Q: A cysteine in a loop sits at the heart of this site, with several histidines nearby. The target is a bacterial metal-binding protein, and the binder is a 79-residue minibinder.

Target: MSSIHGHEVLQMMLASEEPWTLSSLEAAIHRRFGAEARFHTCSAENLSAAELVAFLEKKGKFIAKEEGFTTAENKICRH

Starting binder: SEEEKRHNRILERFRKELIKIFDKKLKEARKNGSKTLEEILDEIESIMDYRVYEEKLPPKYHVKAFKKLVKELRRRANQ

Predicted complex (target, then binder):
Amino acid sequence: MSSIHGHEVLQMMLASEEPWTLSSLEAAIHRRFGAEARFHTCSAENLSAAELVAFLEKKGKFIAKEEGFTTAENKICRH
Amino acid sequence: SEEEKRHNRILERFRKELIKIFDKKLKEARKNGSKTLEEILDEIESIMDYRVYEEKLPPKYHVKAFKKLVKELRRRANQ
Repeated sequence: MSSIHGHEVLQMMLASEEPWTLSSLEAAIHRRFGAEARFHTCSAENLSAAELVAFLEKKGKFIAKEEGFTTAENKICRH
Repeated sequence: SEEEKRHNRILERFRKELIKIFDKKLKEARKNGSKTLEEILDEIESIMDYRVYEEKLPPKYHVKAFKKLVKELRRRANQ
């Protein structure tokens, strides 16, 4: 089973127009990639969905909203 | 192996490019006071993260390389 890059989760978040909660995001990750999926970033590997979400939050990939959070293209494609 | 050699060449190219980008961002931040070192390092991580995703590099080739790069970038900032 291949590890899934955290960018895939950010792309999934961008496809939705509604804000996310931790619960809804983790559920969507499990639905899209499977409950046993493992994730990585350029600096971390073998992450669970919850660990990946925490990592992305720490790295400033989420934008706080009144009823949850979103992400934006400029947070995930920086050059 | 040929696969490993190819991945190492890609990673060395990324390292050289990211050092140049880092030096430029650091110089501009010192000139105008706009960003901290940690903010610049987060930007470098975001660039690397997208590039390894783009190249479909397995985490076993790039996680260690990126950690070494960050140590080198911190050293350069302290000089």

How do they meet?

A: The binder's second and third helices gather around the target's Cys42. The second also reaches target His5, His7 and Glu8, along with Lys59 and Lys61, while the third lies against target His40, Ser43 and Glu45. All structures and binding outcomes here are computed, with no experiments behind them.

Q: Can the first trial's mutation, D49V, be regarded as beneficial for engaging the target?

A: No, it is predicted to be highly detrimental. Binder Asp49, on the second helix, hydrogen-bonds to target His5 and to the backbone of Cys42, and rests against that cysteine. Valine's side chain cannot form hydrogen bonds, which may be why the variant has no reliable placement on the target. The starting binder remains the working design.

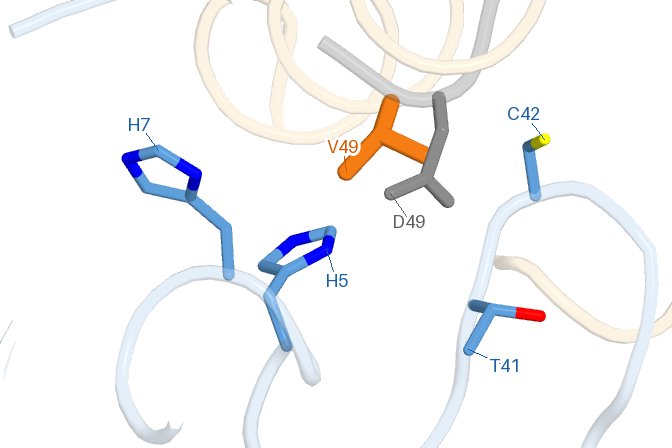
D49V is shown with the old side chain gray, the new one orange, and target His5, His7, Thr41 and Cys42 blue. These views use one predicted model apiece and draw its polar contacts as dashes; only those that persist from model to model count as bonds in the text.

Q: Say the binder carries E45H. Gain, loss, or no real change in binding?

A: A predicted gain. On the second helix, binder Glu45 hydrogen-bonds to target Ser43 and forms a salt bridge with Lys59. Histidine gives up the salt bridge but keeps the hydrogen bond, still touches Lys59, and adds packing against target Cys42 and Phe55. Its ring may fill this spot more fully. E45H enters the working design.

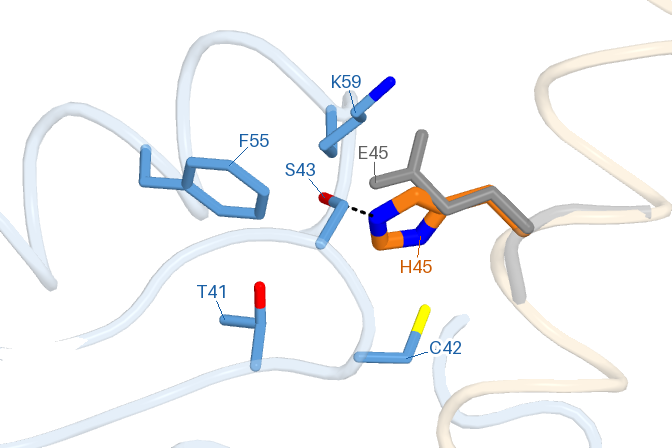
E45H is shown with target Cys42, Ser43, Phe55 and Lys59.

Q: True or false: relative to the working design, D49Q would favor binding.

A: False; it is expected to disfavor binding strongly. No dependable bound arrangement emerges. Glutamine can hydrogen-bond, but it is longer than aspartate and uncharged, so polarity alone seems insufficient beside target His5 and Cys42.

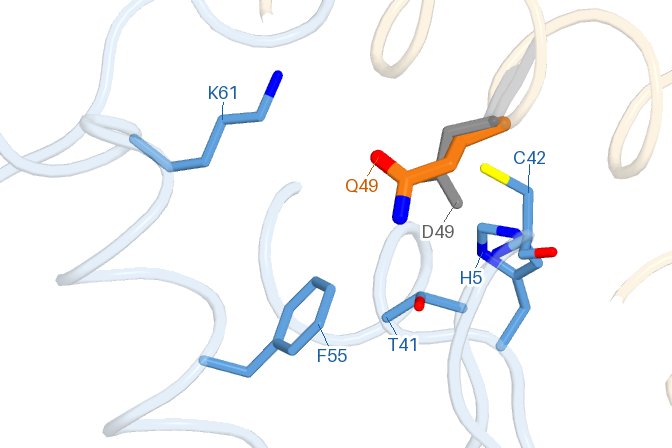
D49Q is overlaid on the earlier design's pose, near target His5, Thr41 and Cys42.

Q: Is binding preserved in the D49Y variant?

A: No, predicted binding is greatly reduced, and the binder's position is again uncertain. With valine, glutamine and tyrosine all faring badly, the likely requirement is a short, charged group that reaches both target His5 and the Cys42 backbone. Binder Asp49 stays.

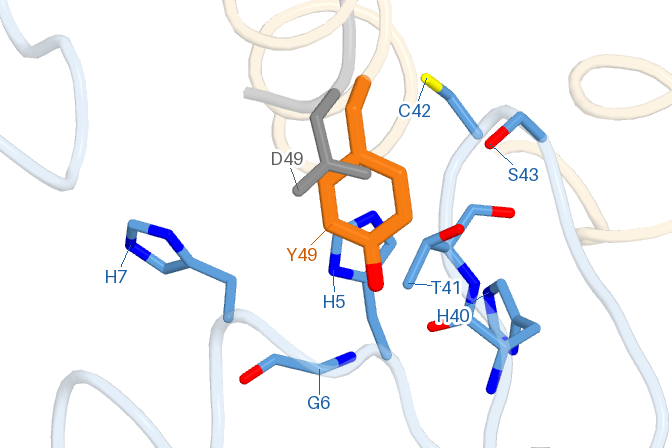
D49Y is overlaid on the earlier design's pose, near target His5, His7, His40 and Cys42.

Q: Does H62L+V63R+F66W compromise recognition of the target?

A: Yes, modelled recognition is severely compromised. On the binder's third helix, His62 hydrogen-bonds to the target's Cys42 backbone, Val63 lies against target Ser43, Ala44 and Glu45, and Phe66 covers target Cys42 and Ser43. The variant cannot be placed with confidence. The larger arginine and tryptophan might crowd this surface, but no single mutation can be blamed.

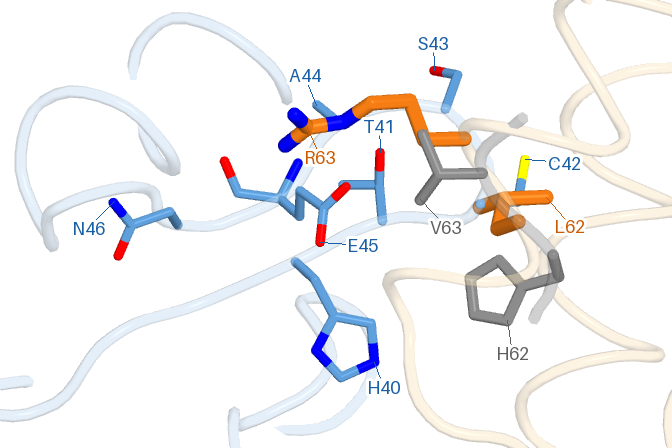
H62L and V63R are overlaid on the earlier design's pose, along target His40 through Asn46.

Q: Can S46D be considered beneficial?

A: Yes, it is predicted to be beneficial. Binder Ser46, on the second helix, hydrogen-bonds to target Lys61. Aspartate instead forms salt bridges with Lys59 and Lys61 and touches target Arg78, while binder Asp42 gains a backbone hydrogen bond to Lys59. A negative charge plausibly suits this positive patch. S46D is carried forward.

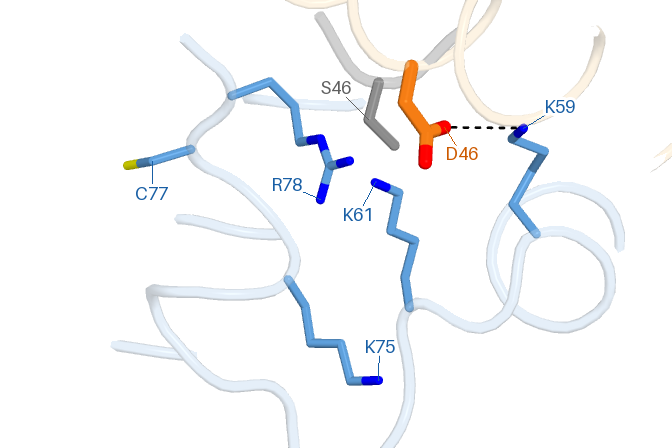
S46D is shown with target Lys59, Lys61 and Arg78.

Q: Suppose V52T goes in. Gain, loss, or no real change?

A: A computed gain. Binder Val52, on the second helix, leans on target Cys42. Threonine is similar in size but has a hydroxyl, and it hydrogen-bonds to target His5 instead. That bond may explain the improvement, although binder Asp46 loses touch with target Arg78. The working design takes up V52T.

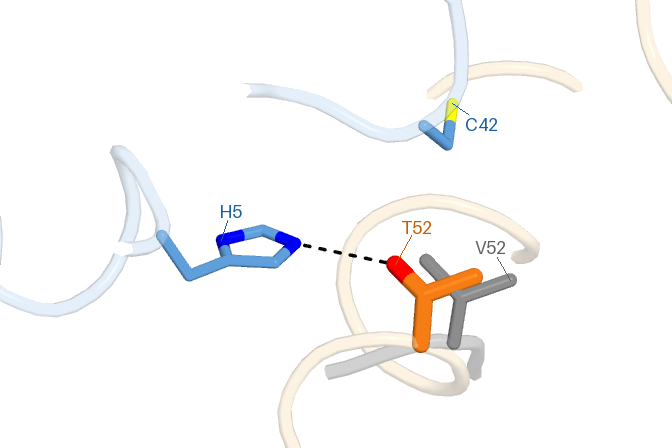
V52T is shown beside target His5 and Cys42.

Q: True or false: H62V+F66Y+A77G would favor binding over the working design.

A: True, by prediction. On the binder's third helix, Val62 still touches target Cys42 but lacks histidine's hydrogen bond, Tyr66 keeps phenylalanine's contacts, and position 77 has no steady target contact before or after. Elsewhere, binder Tyr53 gains a hydrogen bond to target Glu8, and Asp46 regains target Arg78. Target His5 loses its bond to binder Thr52 and its backbone hydrogen bond with Asp49. These mixed changes single out no mutation for credit, and all three are kept.

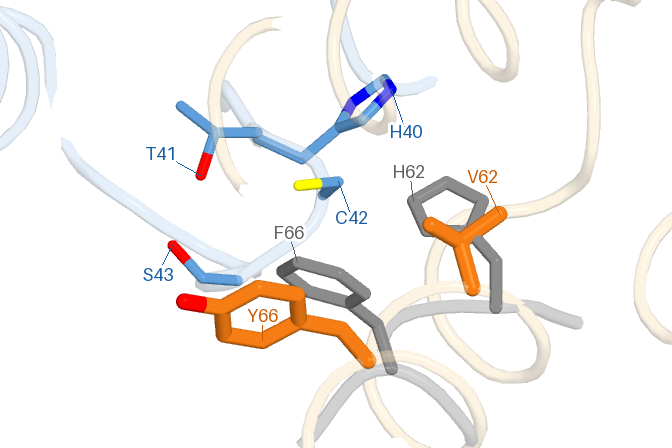
H62V and F66Y are shown with target His40, Thr41, Cys42 and Ser43.

Q: Is binding preserved with the reversal H45E?

A: Yes, predicted binding is essentially preserved. Glutamate recovers the salt bridge to target Lys59 and keeps the Ser43 hydrogen bond, while giving up Cys42 and Phe55. Histidine's earlier advantage does not show here, perhaps because the surrounding interface has changed. The working design retains His45.

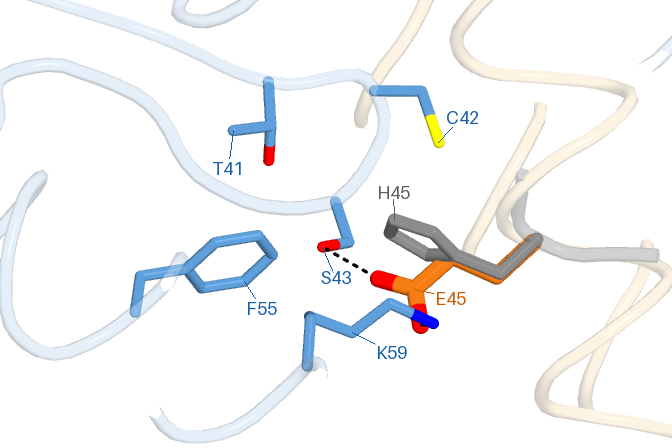
H45E is shown with target Cys42, Ser43, Phe55 and Lys59.

Q: Does M48F compromise recognition?

A: No, modelled recognition is unaffected. Methionine and phenylalanine both rest against target Cys42 from the second helix, so either hydrophobic side chain appears adequate. Binder Ile47 picks up a contact with target Arg78, to no evident benefit. Met48 stays.

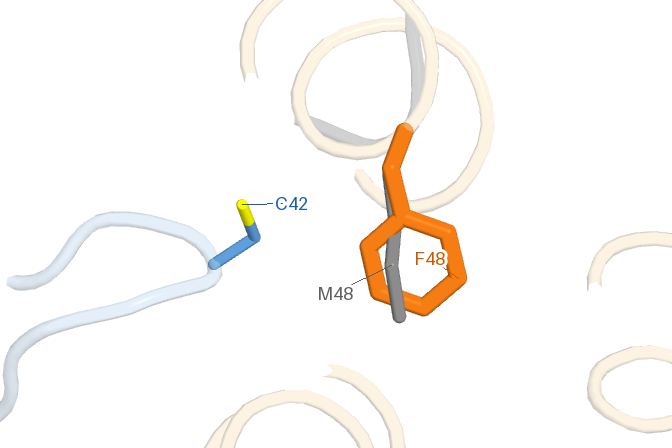
M48F is shown beside target Cys42.

Q: Is I47V beneficial for engaging the target?

A: No, it is predicted to be inconsequential. Binder Ile47, on the second helix, touches target His79, whereas the smaller valine touches Arg78. Binder Asp46 also gains a salt bridge to that arginine. The contacts do not explain why this brings no improvement, and Ile47 remains.

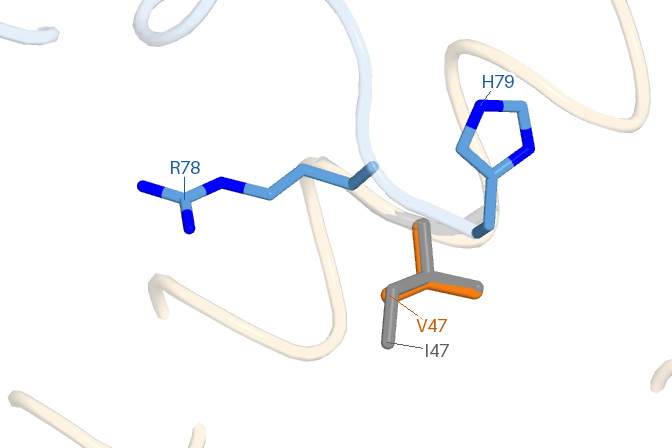
I47V is shown with target Arg78 and His79.

Q: Say the binder takes K60I. Gain, loss, or no real change?

A: No real change is expected. Binder Lys60, on the third helix, only grazes the target's Glu45, and so does isoleucine. The opposite charges apparently contribute little with so slight a contact. The mutation is not kept.

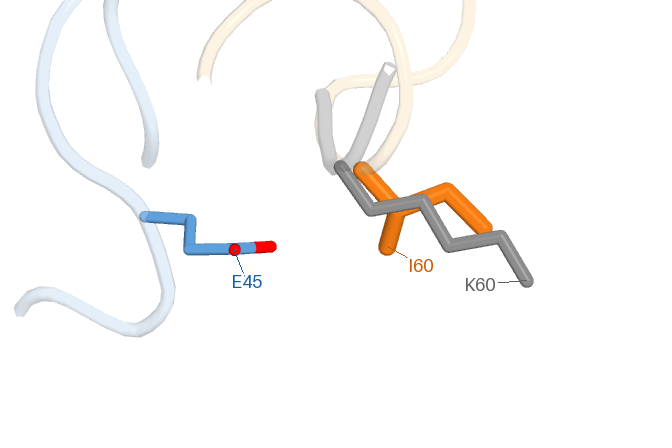
K60I is shown near target Glu45.

Q: True or false: Y50F would favor binding.

A: False; computed binding is unaffected. Binder Tyr50, on the second helix, lies against target His7. Phenylalanine holds that contact and adds target Cys77, suggesting that the hydroxyl is dispensable. The working design keeps Tyr50.

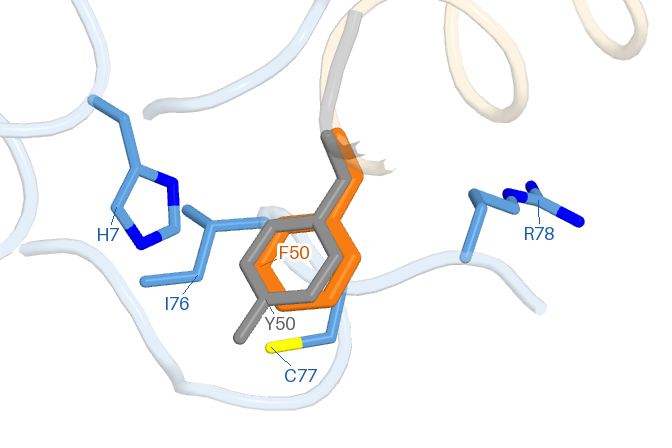
Y50F is shown with target His7, Ile76, Cys77 and Arg78.

Q: Is binding preserved in the I47H+Y53N+Y66H variant?

A: No, it is predicted to be reduced. Binder His47 has no steady contact where isoleucine meets target His79. Binder Asn53 still touches target His5 and hydrogen-bonds to His7, but loses tyrosine's packing against His7 and Glu8 and its bond to Glu8. Binder His66 maintains the contacts with target Cys42 and Ser43, while Asp46 loses its salt bridge to target Lys59. The missing ring at position 53 is a plausible cause, though this trial does not isolate it. None of these mutations is kept.

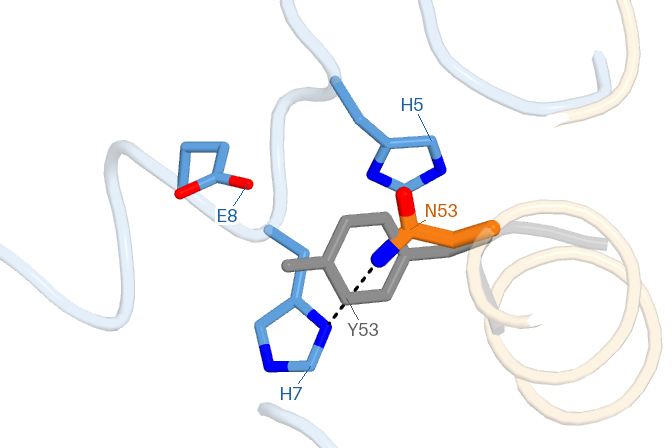
Y53N is shown with target His5, His7 and Glu8.

Q: Does H45L+T52L+Y53H compromise recognition?

A: Yes, predicted recognition suffers badly, leaving no trustworthy pose from which to read new contacts. Leucine cannot reproduce binder His45's hydrogen bond to target Ser43, and it adds bulk where Thr52 just brushes target Cys42. Histidine may not span target His5, His7 and Glu8 as binder Tyr53 does. Any of these could contribute, and the working design is unchanged.

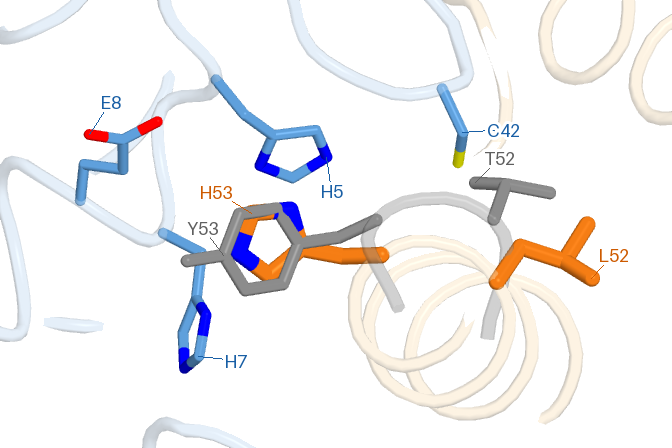
T52L and Y53H are shown with target His5, His7, Glu8 and Cys42.

Q: Can V63I be regarded as beneficial?

A: No, its computed effect is negligible. Binder Val63 now sits against target Ser43 and Ala44, and isoleucine extends to target Glu45 as well. There seems to be room for the extra carbon but little reward, so Val63 stays.

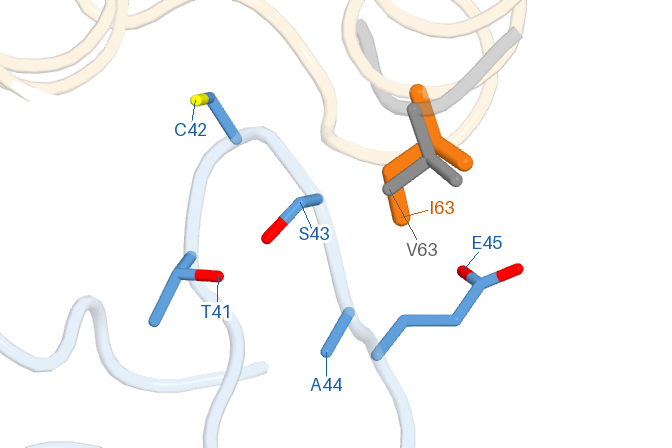
V63I is shown with target Ser43, Ala44 and Glu45.

Q: With D46E, is there a gain, a loss, or no real change?

A: No real change is predicted. The longer glutamate keeps the salt bridge to target Lys61 and the contact with Arg78, but loses the bridge to Lys59. An acid near this basic patch may matter more than its exact pairing. Binder Asp46 is retained.

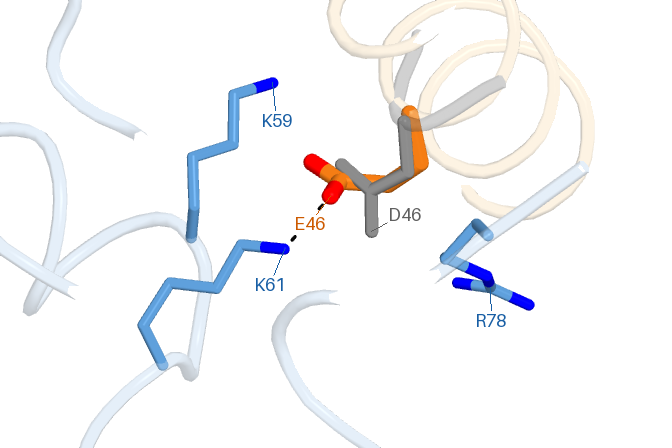
D46E is shown with target Lys59, Lys61 and Arg78.

Q: True or false: I47T would favor binding.

A: False; modelled binding stays about the same. Threonine gives up isoleucine's contact with target His79 and only skims Arg78. Together with the valine result, this suggests that binder position 47 contributes little. It remains isoleucine.

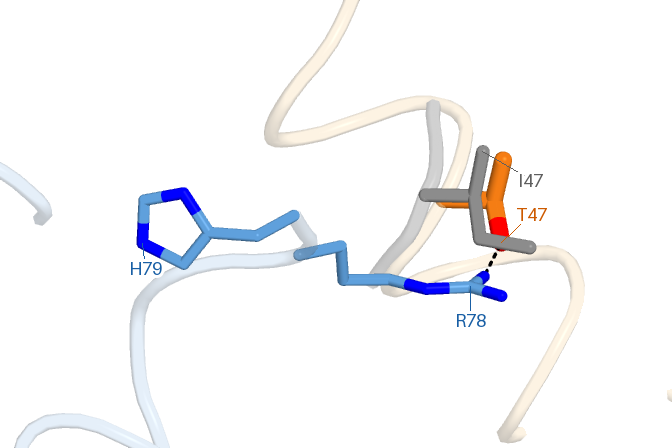
I47T is shown with target Arg78 and His79.

Q: Is binding preserved with Y53S?

A: No, predicted binding falls sharply. From the second helix, binder Tyr53 spreads across target His5, His7 and Glu8 and hydrogen-bonds to Glu8. Serine touches His5 and bonds to His7 but no longer reaches Glu8. Binder Asp49 regains its backbone hydrogen bond with His5, while Asp46 loses target Arg78. As the asparagine variant also suggests, a small polar group seems a poor substitute for the broad ring and its hydroxyl. Tyr53 stays.

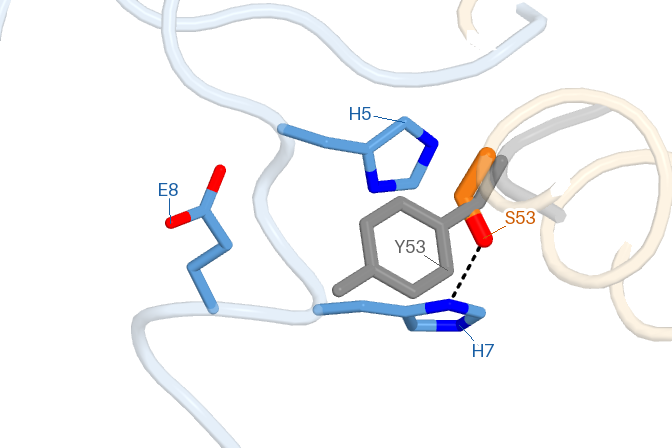
Y53S is shown with target His5, His7 and Glu8.

Q: Which design comes out best overall?

A: The one carrying E45H+S46D+V52T+H62V+F66Y+A77G. Its predicted binding is far better than the starting binder's, and its interface is modelled with confidence.

Final binder: SEEEKRHNRILERFRKELIKIFDKKLKEARKNGSKTLEEILDEIHDIMDYRTYEEKLPPKYVVKAYKKLVKELRRRGNQ

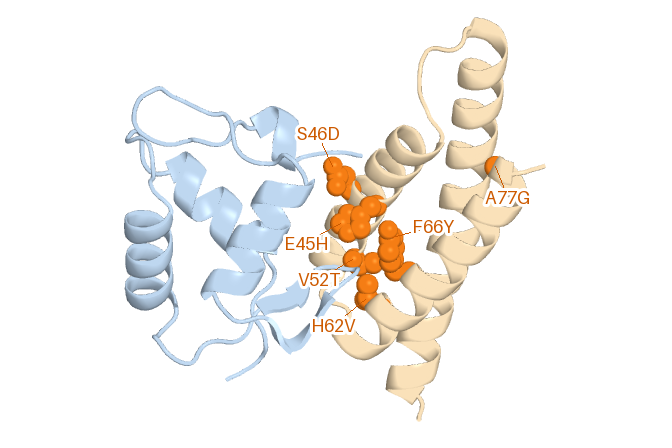
The whole final complex is shown with the target pale blue, the binder pale orange, and side chains that differ from the start as orange spheres.

Q: What does this target want from a binder?

A: Above all, the predictions favor two binder residues: Asp49, a short acid linking target His5 to the Cys42 backbone, and Tyr53, an aromatic ring across target His5, His7 and Glu8. They also favor an acid of either length at binder position 46, facing the basic patch around target Lys61.

Around target Cys42 and Ser43, they accept histidine or glutamate at binder position 45, methionine or phenylalanine at 48, and valine or isoleucine at 63. Binder Thr52 helps when introduced, although its hydrogen bond does not persist, and Val62 and Tyr66 are supported only as a set with Gly77. Positions 47, 50 and 60 tolerate the single mutations tried.

The predictions argue against making Asp49 hydrophobic, bulky or neutral, and against shrinking Tyr53 to a small polar residue. Less specifically, they disfavor combined mutations that crowd the third helix with large side chains or disturb binder positions 45, 52 and 53 together.